# Nanobody mutations against HigA

A glutamate stands out on the killer suppression protein HigA from the Parcubacteria group. It ends a loop stretch of two arginines and two glutamates, beside strands bearing leucine, tyrosine and methionine. This mix of charged and oily surface is the site our nanobody addresses. Every structure and binding effect described here comes from computation, not from measurement.

Target sequence (possibly one domain of the protein): MEISFKNQRAKEFYQSESALTGKYGVQMARKIGQRISELQAARTPQQLPRGARFHEHSGRREELFSVDLVHPRRLIVLPTCSYESWVEITSVQIYEVMDPH

Starting nanobody: QVQLVESGGGLVQPGGSLRLSCAASGIDVDIVFAGWYRQAPGKQRELVARSLGDEVLKYADSVKGRFTISRDNDKSTVYLQMNSLKPEDTAVYYCNILARSLRTGDFEKSWGQGTQVTVSS

Modelled complex:
Amino acid sequence: MEISFKNQRAKEFYQSESALTGKYGVQMARKIGQRISELQAARTPQQLPRGARFHEHSGRREELFSVDLVHPRRLIVLPTCSYESWVEITSVQIYEVMDPH
Amino acid sequence: QVQLVESGGGLVQPGGSLRLSCAASGIDVDIVFAGWYRQAPGKQRELVARSLGDEVLKYADSVKGRFTISRDNDKSTVYLQMNSLKPEDTAVYYCNILARSLRTGDFEKSWGQGTQVTVSS
């Protein structure tokens, strides 16, 4: 999928293993890098590993999507293309790391 | 609680212009997704325009080139500039945003109550 970031600082942050490690530790930094690489390599979310658990949130969080990081954290991704079904998504913005609690 | 207040609707002649405003309160500084939807009597609600941050993601084909979505993040406000209005643009217009609630810190999708736009000769 086409990957974008909120701004240049976010792009530099998510592309820096040392910055990610400094903020989240080695295990999270590796998982974040893994998920971003998987998102880049897949044309649509159907090609993501099942363990990534790509899904749309329900209720008040509708239109938010996420992939799993180190439990319980998730990487919020936002579609940047038109779609009727999530299987049609071809581009996403990496938004933030979220603890769902 | 996130609250949206729409304004700027009214009665206008064909070819006229209106600017809709959607002022958000109770949000963190960033509006994530913003959209304008409309519903004519007896019809389903339809998307008019959608944006992510400052990027426009979509306009409905029926409004392309006539309508412009924009925002002012400092005022937590989303706009819809409507030019070259036609009778078929007559509807209730709703603002919808996804933003982080200042009170809870969680993401919250919110709708306005709607503003009537009537285009009539």

Numbering is sequential along each chain, not by an antibody scheme. The glutamate is target E63, which pairs with nanobody R50 and K109. Each candidate is made from the best design so far, called the parent sequence, and compared with it. Mutations are always in the nanobody.

## Candidate 1: D30F

Problem: D30, in CDR1, forms a salt bridge with target K6. What happens with a phenylalanine there?

Solution: Predicted affinity falls sharply, and no reliable pose emerges. A large oily ring may suit this spot poorly, but the contacts do not establish the cause. The starting design remains the parent sequence.

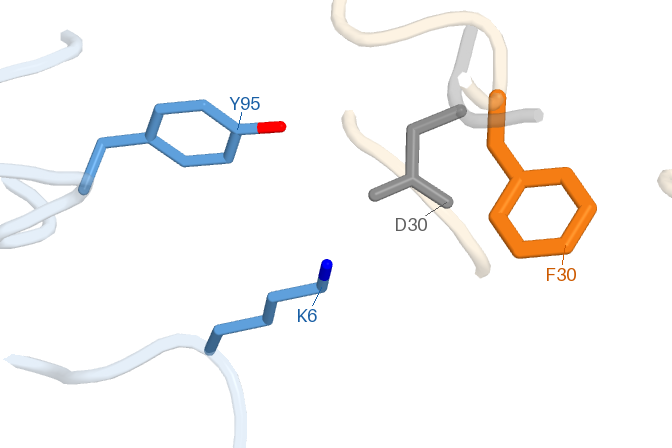
D30F near target K6 and Y95, with the old side chain gray, the new one orange and target residues blue. Only one of the repeated predictions is pictured each time, with dashes for its possible hydrogen bonds; the text counts only contacts that most of the models share.

## Candidate 2: R100F

Problem: R100, in CDR3, pairs its positive charge with target E96. How does an aromatic ring compare?

Solution: The candidate is a much poorer predicted binder. F100 lies against target Y95, while nanobody D30 gains a hydrogen bond to that tyrosine and K109 leans on target R60. Nanobody L98 and F107 lose touch with target L64 and E96, respectively. The new packing apparently cannot repay the lost salt bridge.

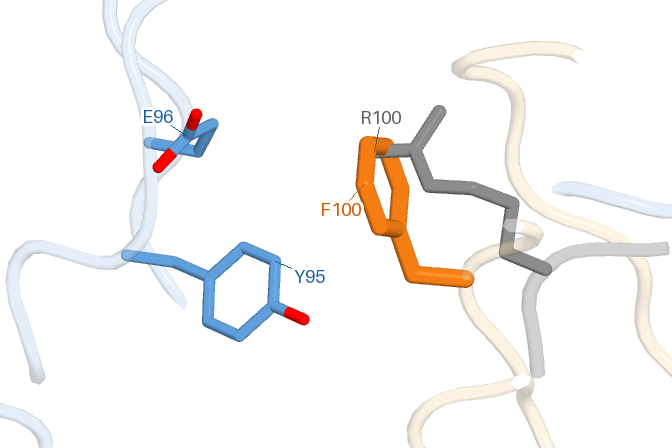
R100F with target Y95 and E96.

## Candidate 3: L98E

Problem: L98, in CDR3, rests against target L64. What does a glutamate do in its place?

Solution: L98E is predicted to destabilize the complex severely, leaving the pose uncertain. A carboxylate is probably unwelcome beside a leucine and near the acidic target residues E62 and E63.

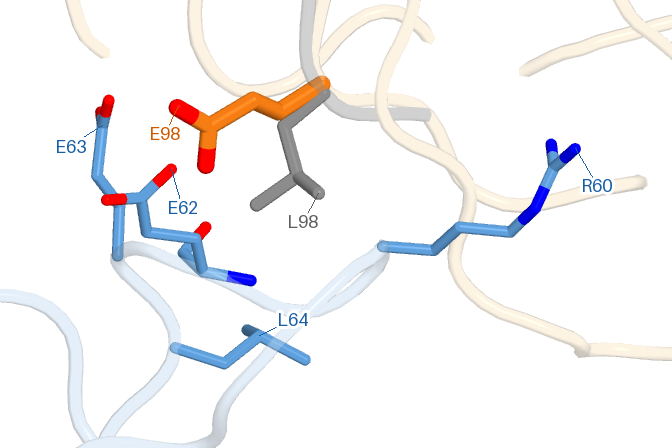
L98E laid onto the parent's pose, with target R60, E62, E63 and L64.

## Candidate 4: F33E

Problem: The ring of F33, in CDR1, lies against target E63 and L78. How does glutamate fare here?

Solution: Predicted affinity is far lower, with no dependable binding geometry. The mutation removes the ring covering target L78 and likely sets one negative charge against another at target E63.

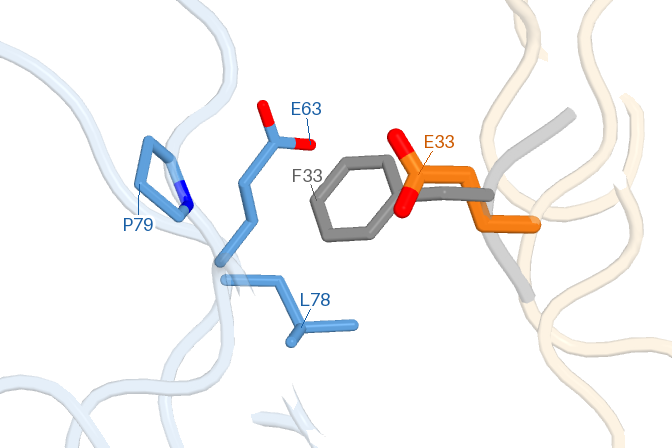
F33E with target E63, L78 and P79.

## Candidate 5: F107N

Problem: F107, in CDR3, nestles among target L64, Y95, E96 and M98. What follows from a change to asparagine?

Solution: F107N is predicted to diminish binding greatly, and the nanobody cannot be placed with confidence. A small polar amide is presumably a poor match for this largely hydrophobic patch.

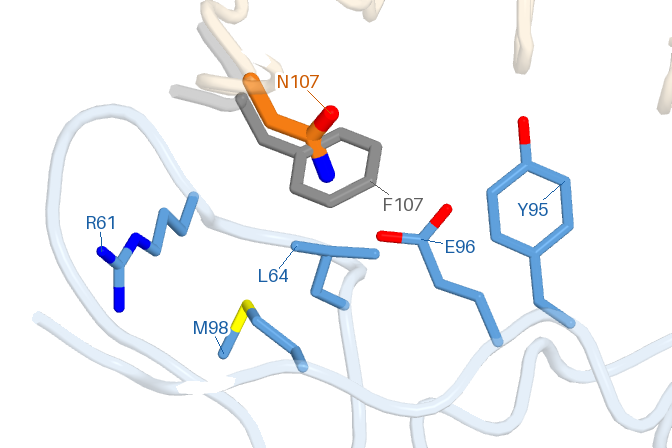
F107N laid onto the parent's pose, with target R61, L64, Y95, E96 and M98.

## Candidate 6: D106K

Problem: D106, in CDR3, makes a salt bridge with target R61. What if its charge is reversed?

Solution: Predicted affinity falls steeply, and no trustworthy pose remains. Lysine probably turns attraction to the arginine into repulsion. The parent sequence is still the starting design.

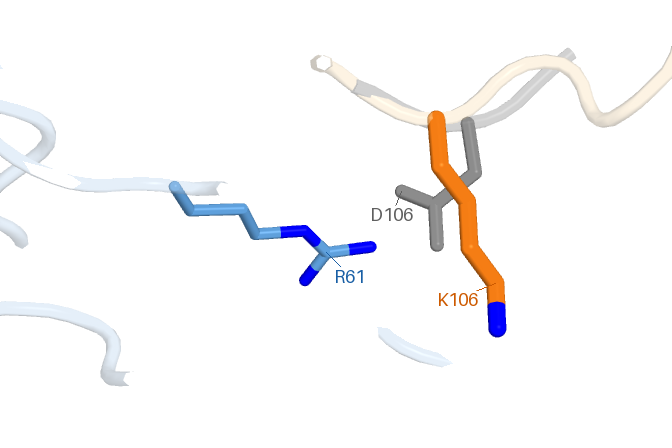
D106K with target R61.

## Candidate 7: D30K and F33Y

Problem: D30 pairs with target K6, and F33 touches target E63 and L78. What happens when the first becomes lysine and the second tyrosine?

Solution: Predicted affinity rises, and both mutations enter the parent sequence. K30 makes no lasting target contact, so the salt bridge to target K6 is dispensable in this setting. Y33 keeps its ring on target L78 and hydrogen bonds to the backbone of target P79.

Elsewhere, nanobody K58 gains a hydrogen bond to target S82, K109 settles against target E63, and L98 leaves target L64. The new hydroxyl is a plausible contributor, but this candidate cannot separate the two mutations.

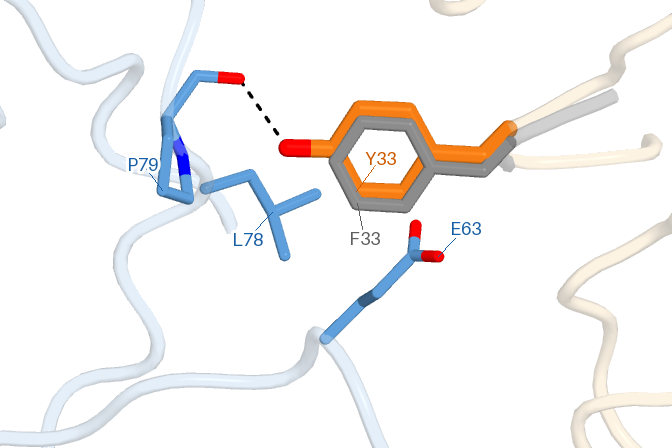
F33Y with target E63, L78 and P79.

## Candidate 8: D106K

Problem: D106 still pairs with target R61 in the new parent sequence. How does lysine fare in this background?

Solution: The result is a far poorer predicted binder, again without a reliable pose. The CDR1 mutations evidently do not offset placing like charges together.

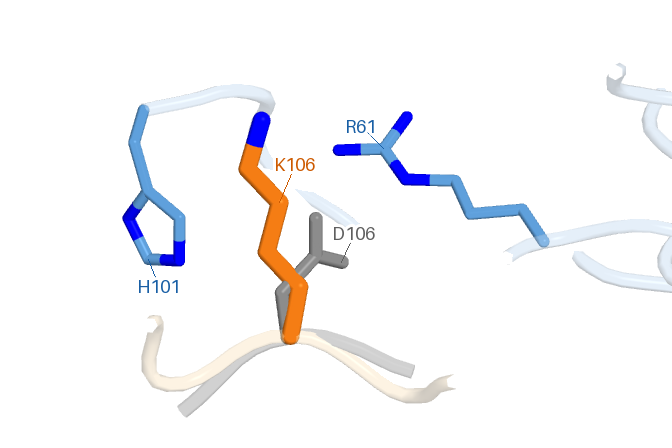
D106K laid onto the parent's pose, with target R61 and H101.

## Candidate 9: F107Y

Problem: F107 now contacts target L64, Y95 and M98. What does adding a hydroxyl to its ring do?

Solution: F107Y is predicted to destabilize the complex strongly, and the pose becomes uncertain. The hydroxyl may crowd the patch or be buried without a partner. Together with asparagine, this suggests the position tolerates polar groups poorly.

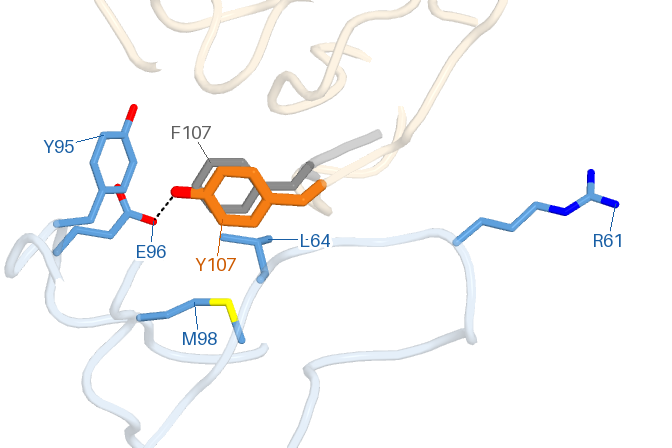
F107Y with target R61, L64, Y95, E96 and M98.

## Candidate 10: D106W

Problem: D106 offers target R61 a complementary charge. How does a broad, neutral tryptophan compare?

Solution: Predicted affinity is lower, though the drop is milder than with lysine. W106 spreads over target R61, M98 and P100. Nanobody K58 loses its hydrogen bond to target S82, and K109 its packing against target E63. The added surface seems to compensate only partly for the salt bridge.

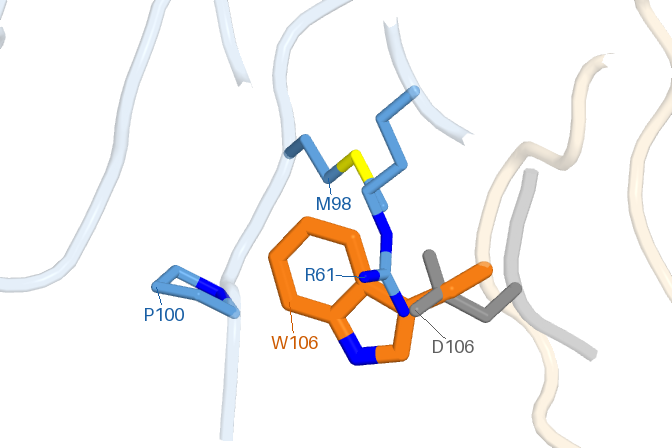
D106W with target R61, M98 and P100.

## Candidate 11: Y33F and K58Q

Problem: Y33 touches target L78 and bonds to the backbone of target P79, while K58, in CDR2, hydrogen bonds to target S82. What do phenylalanine and glutamine, respectively, do there?

Solution: The pair is predicted to diminish binding. Q58 preserves the bond to target S82. F33 lies against target E63 and L78 but has no hydroxyl to offer the backbone. That loss is a likely factor, although the two mutations share the result.

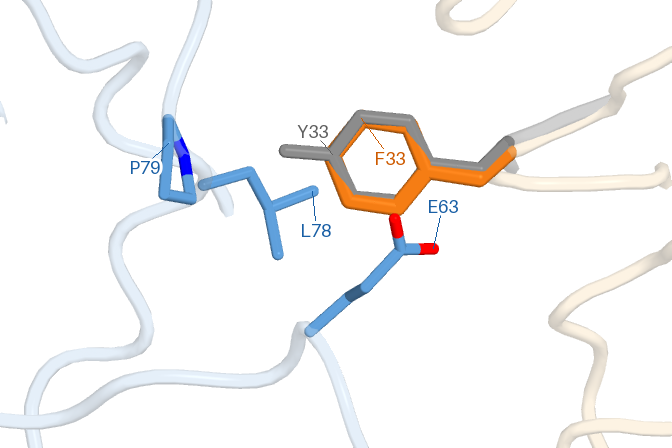
Y33F with target E63, L78 and P79.

## Candidate 12: R50E

Problem: R50, in CDR2, forms a salt bridge with target E63. What is the effect of an acid here?

Solution: Predicted affinity falls a long way, and no convincing pose is found. The two glutamates presumably repel each other. As at nanobody position 33, a negative charge appears ill suited to the surroundings of target E63.

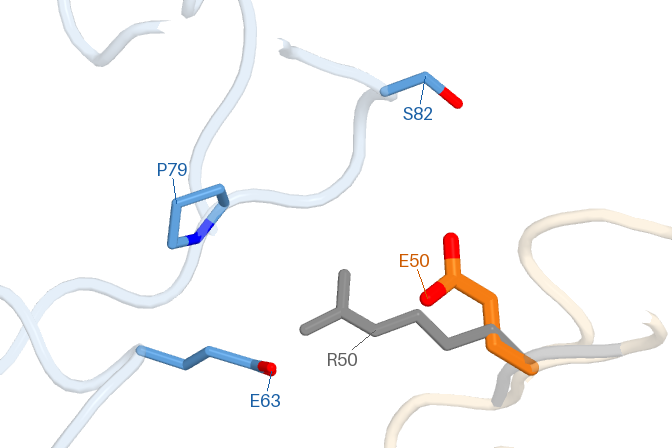
R50E laid onto the parent's pose, with target E63, P79 and S82.

## Candidate 13: Y33N

Problem: Y33 meets target L78 with its ring and the target P79 backbone with its hydroxyl. How does asparagine, also a hydrogen bond donor, perform?

Solution: Y33N is a much poorer predicted binder. N33 only grazes target E63 and L78. Nanobody K58 trades its hydrogen bond with target S82 for simple packing, and K109 leans on target R60. Asparagine is probably too short to cover the leucine or reach the backbone.

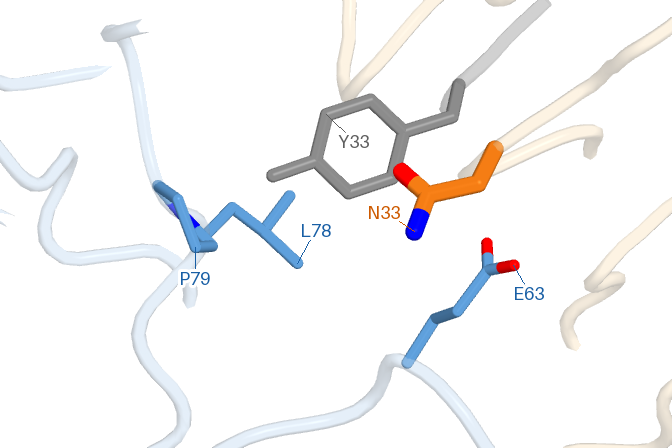
Y33N with target E63, L78 and P79.

## Candidate 14: D106I and F107I

Problem: D106 pairs with target R61, and F107 sits among target L64, Y95 and M98. What if both become isoleucine?

Solution: Predicted affinity is much lower. I106 makes only glancing contact with target R61. I107 bonds to that arginine through a backbone hydrogen bond and touches target L64 and Y95, but not M98. Nanobody L98 returns to target L64. The missing charge, the missing ring or both could be responsible.

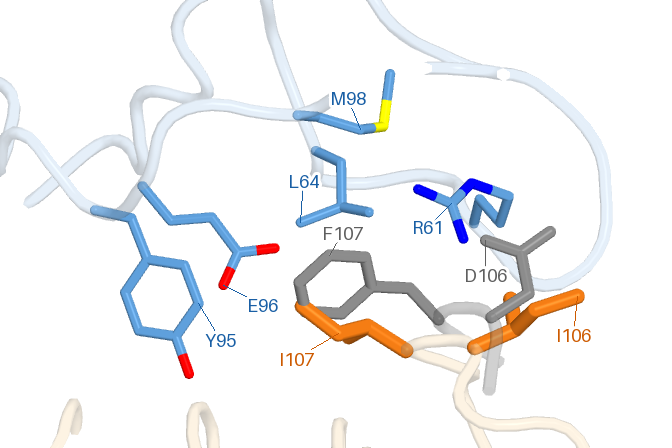
D106I and F107I with target R61, L64, Y95, E96 and M98.

## Candidate 15: Y33R and K109Q

Problem: Y33 engages target L78 and P79. K109, in CDR3, packs against and forms salt bridges with target E62 and E63, and its backbone bonds to that of target R60. What follows from arginine at 33 and glutamine at 109?

Solution: Together they are predicted to destabilize the complex greatly, with no secure pose. Arginine lacks the aromatic ring, and glutamine lacks the charge that complements the target glutamates. Either loss might explain the result.

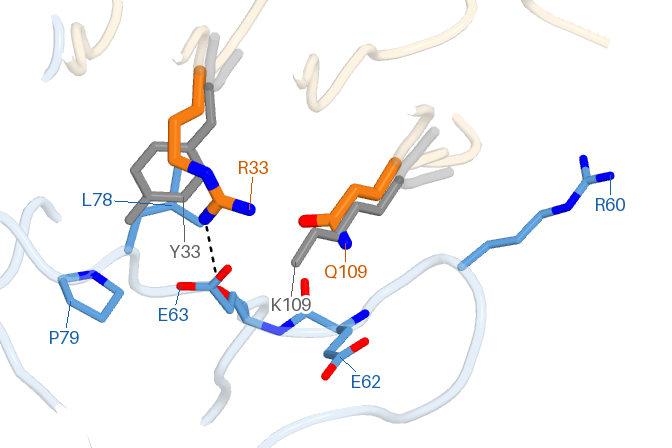
Y33R and K109Q with target R60, E62, E63, L78 and P79.

## Candidate 16: L52V

Problem: L52, in CDR2, lies against target L78 and Q93. What does the smaller valine do?

Solution: Predicted affinity falls markedly. V52 just brushes target L78 and T80. Nanobody V32 picks up contact with target L78, while K58 loses its hydrogen bond to target S82. Hydrophobic character alone seems insufficient without leucine's reach.

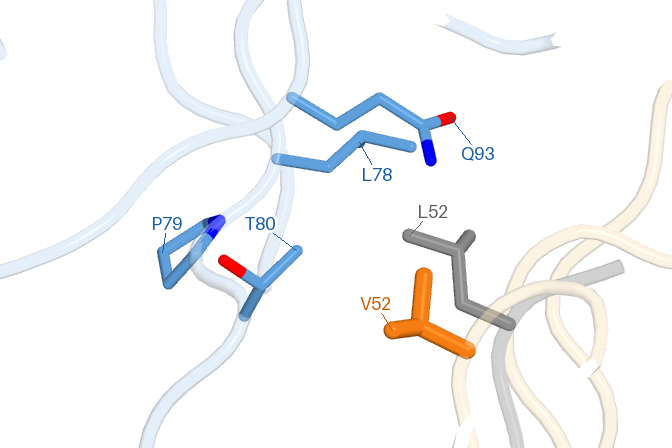
L52V with target L78, P79, T80 and Q93.

## Candidate 17: Y33F

Problem: Y33 rests on target L78 and hydrogen bonds to the target P79 backbone. What happens when only its hydroxyl is removed?

Solution: Y33F alone gives a poorer predicted binder. F33 contacts target E63 and L78, and nanobody F107 loses contact with target M98. This isolates a benefit of tyrosine over phenylalanine, most likely from the backbone hydrogen bond. The parent sequence keeps K30 and Y33.

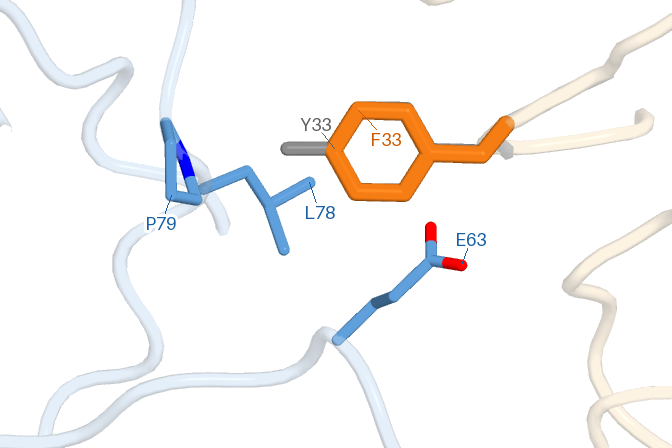
Y33F with target E63, L78 and P79.

## Candidate 18: G105S

Problem: G105, in CDR3, has no persistent contact with the target. What does a serine change?

Solution: G105S is predicted to boost binding and is carried forward. S105 also makes no lasting target contact, but nanobody R100 now packs against its salt bridge partner, target E96. Serine is less flexible than glycine and may steady the loop, though the contacts do not show this directly.

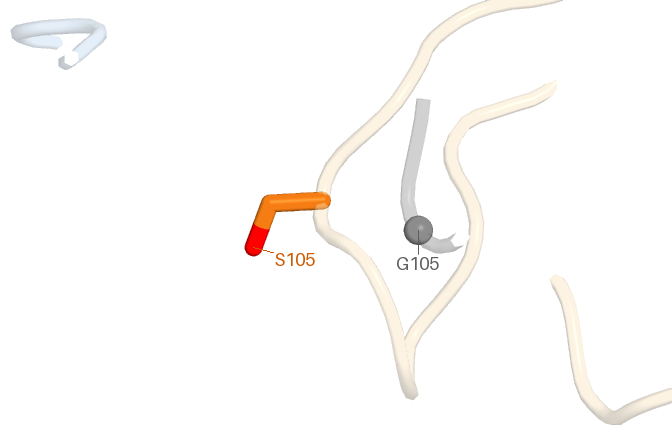
G105S, with no target residue close enough to be drawn.

## The resulting design

The best design carries D30K, F33Y and G105S. Its predicted affinity is far higher than that of the starting nanobody, and its interface is modelled with confidence.

Final nanobody: QVQLVESGGGLVQPGGSLRLSCAASGIDVKIVYAGWYRQAPGKQRELVARSLGDEVLKYADSVKGRFTISRDNDKSTVYLQMNSLKPEDTAVYYCNILARSLRTSDFEKSWGQGTQVTVSS

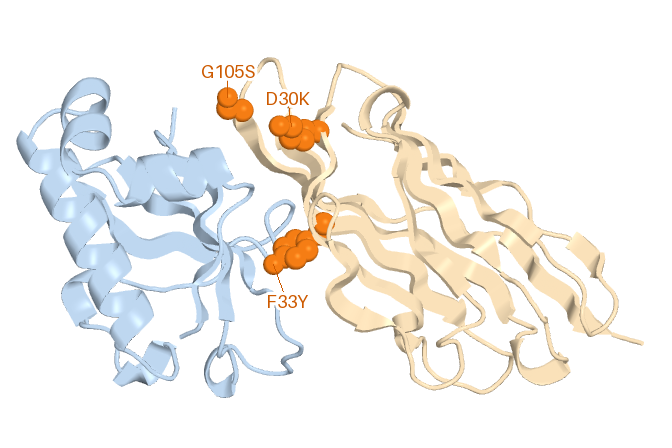
The final complex, with the target pale blue, the nanobody pale orange and side chains that differ from the start as orange spheres.

## What this target wants from a binder

The predictions favor complementary charges: nanobody R50 for target E63, R100 for target E96 and D106 for target R61. Nanobody E108 also pairs with target R60, and K109 with target E62 and E63, though neither was mutated alone.

On the oily surfaces, they favor closely fitted side chains: phenylalanine at nanobody position 107 for target L64 and Y95, leucine at 52 for target L78 and Q93, and tyrosine at 33 to cover target L78 and bond to the P79 backbone. Serine is preferred to glycine at 105, apparently for an indirect reason.

They disfavor acids at nanobody positions 33, 50 and 98, lysine at 106, phenylalanine at 30, shorter side chains at 33 and 52, and trading the salt bridges at 100 or 106 for bulk. The same added hydroxyl that raises predicted affinity at 33 lowers it sharply at 107, so a polar group seems worth adding only where a partner awaits it.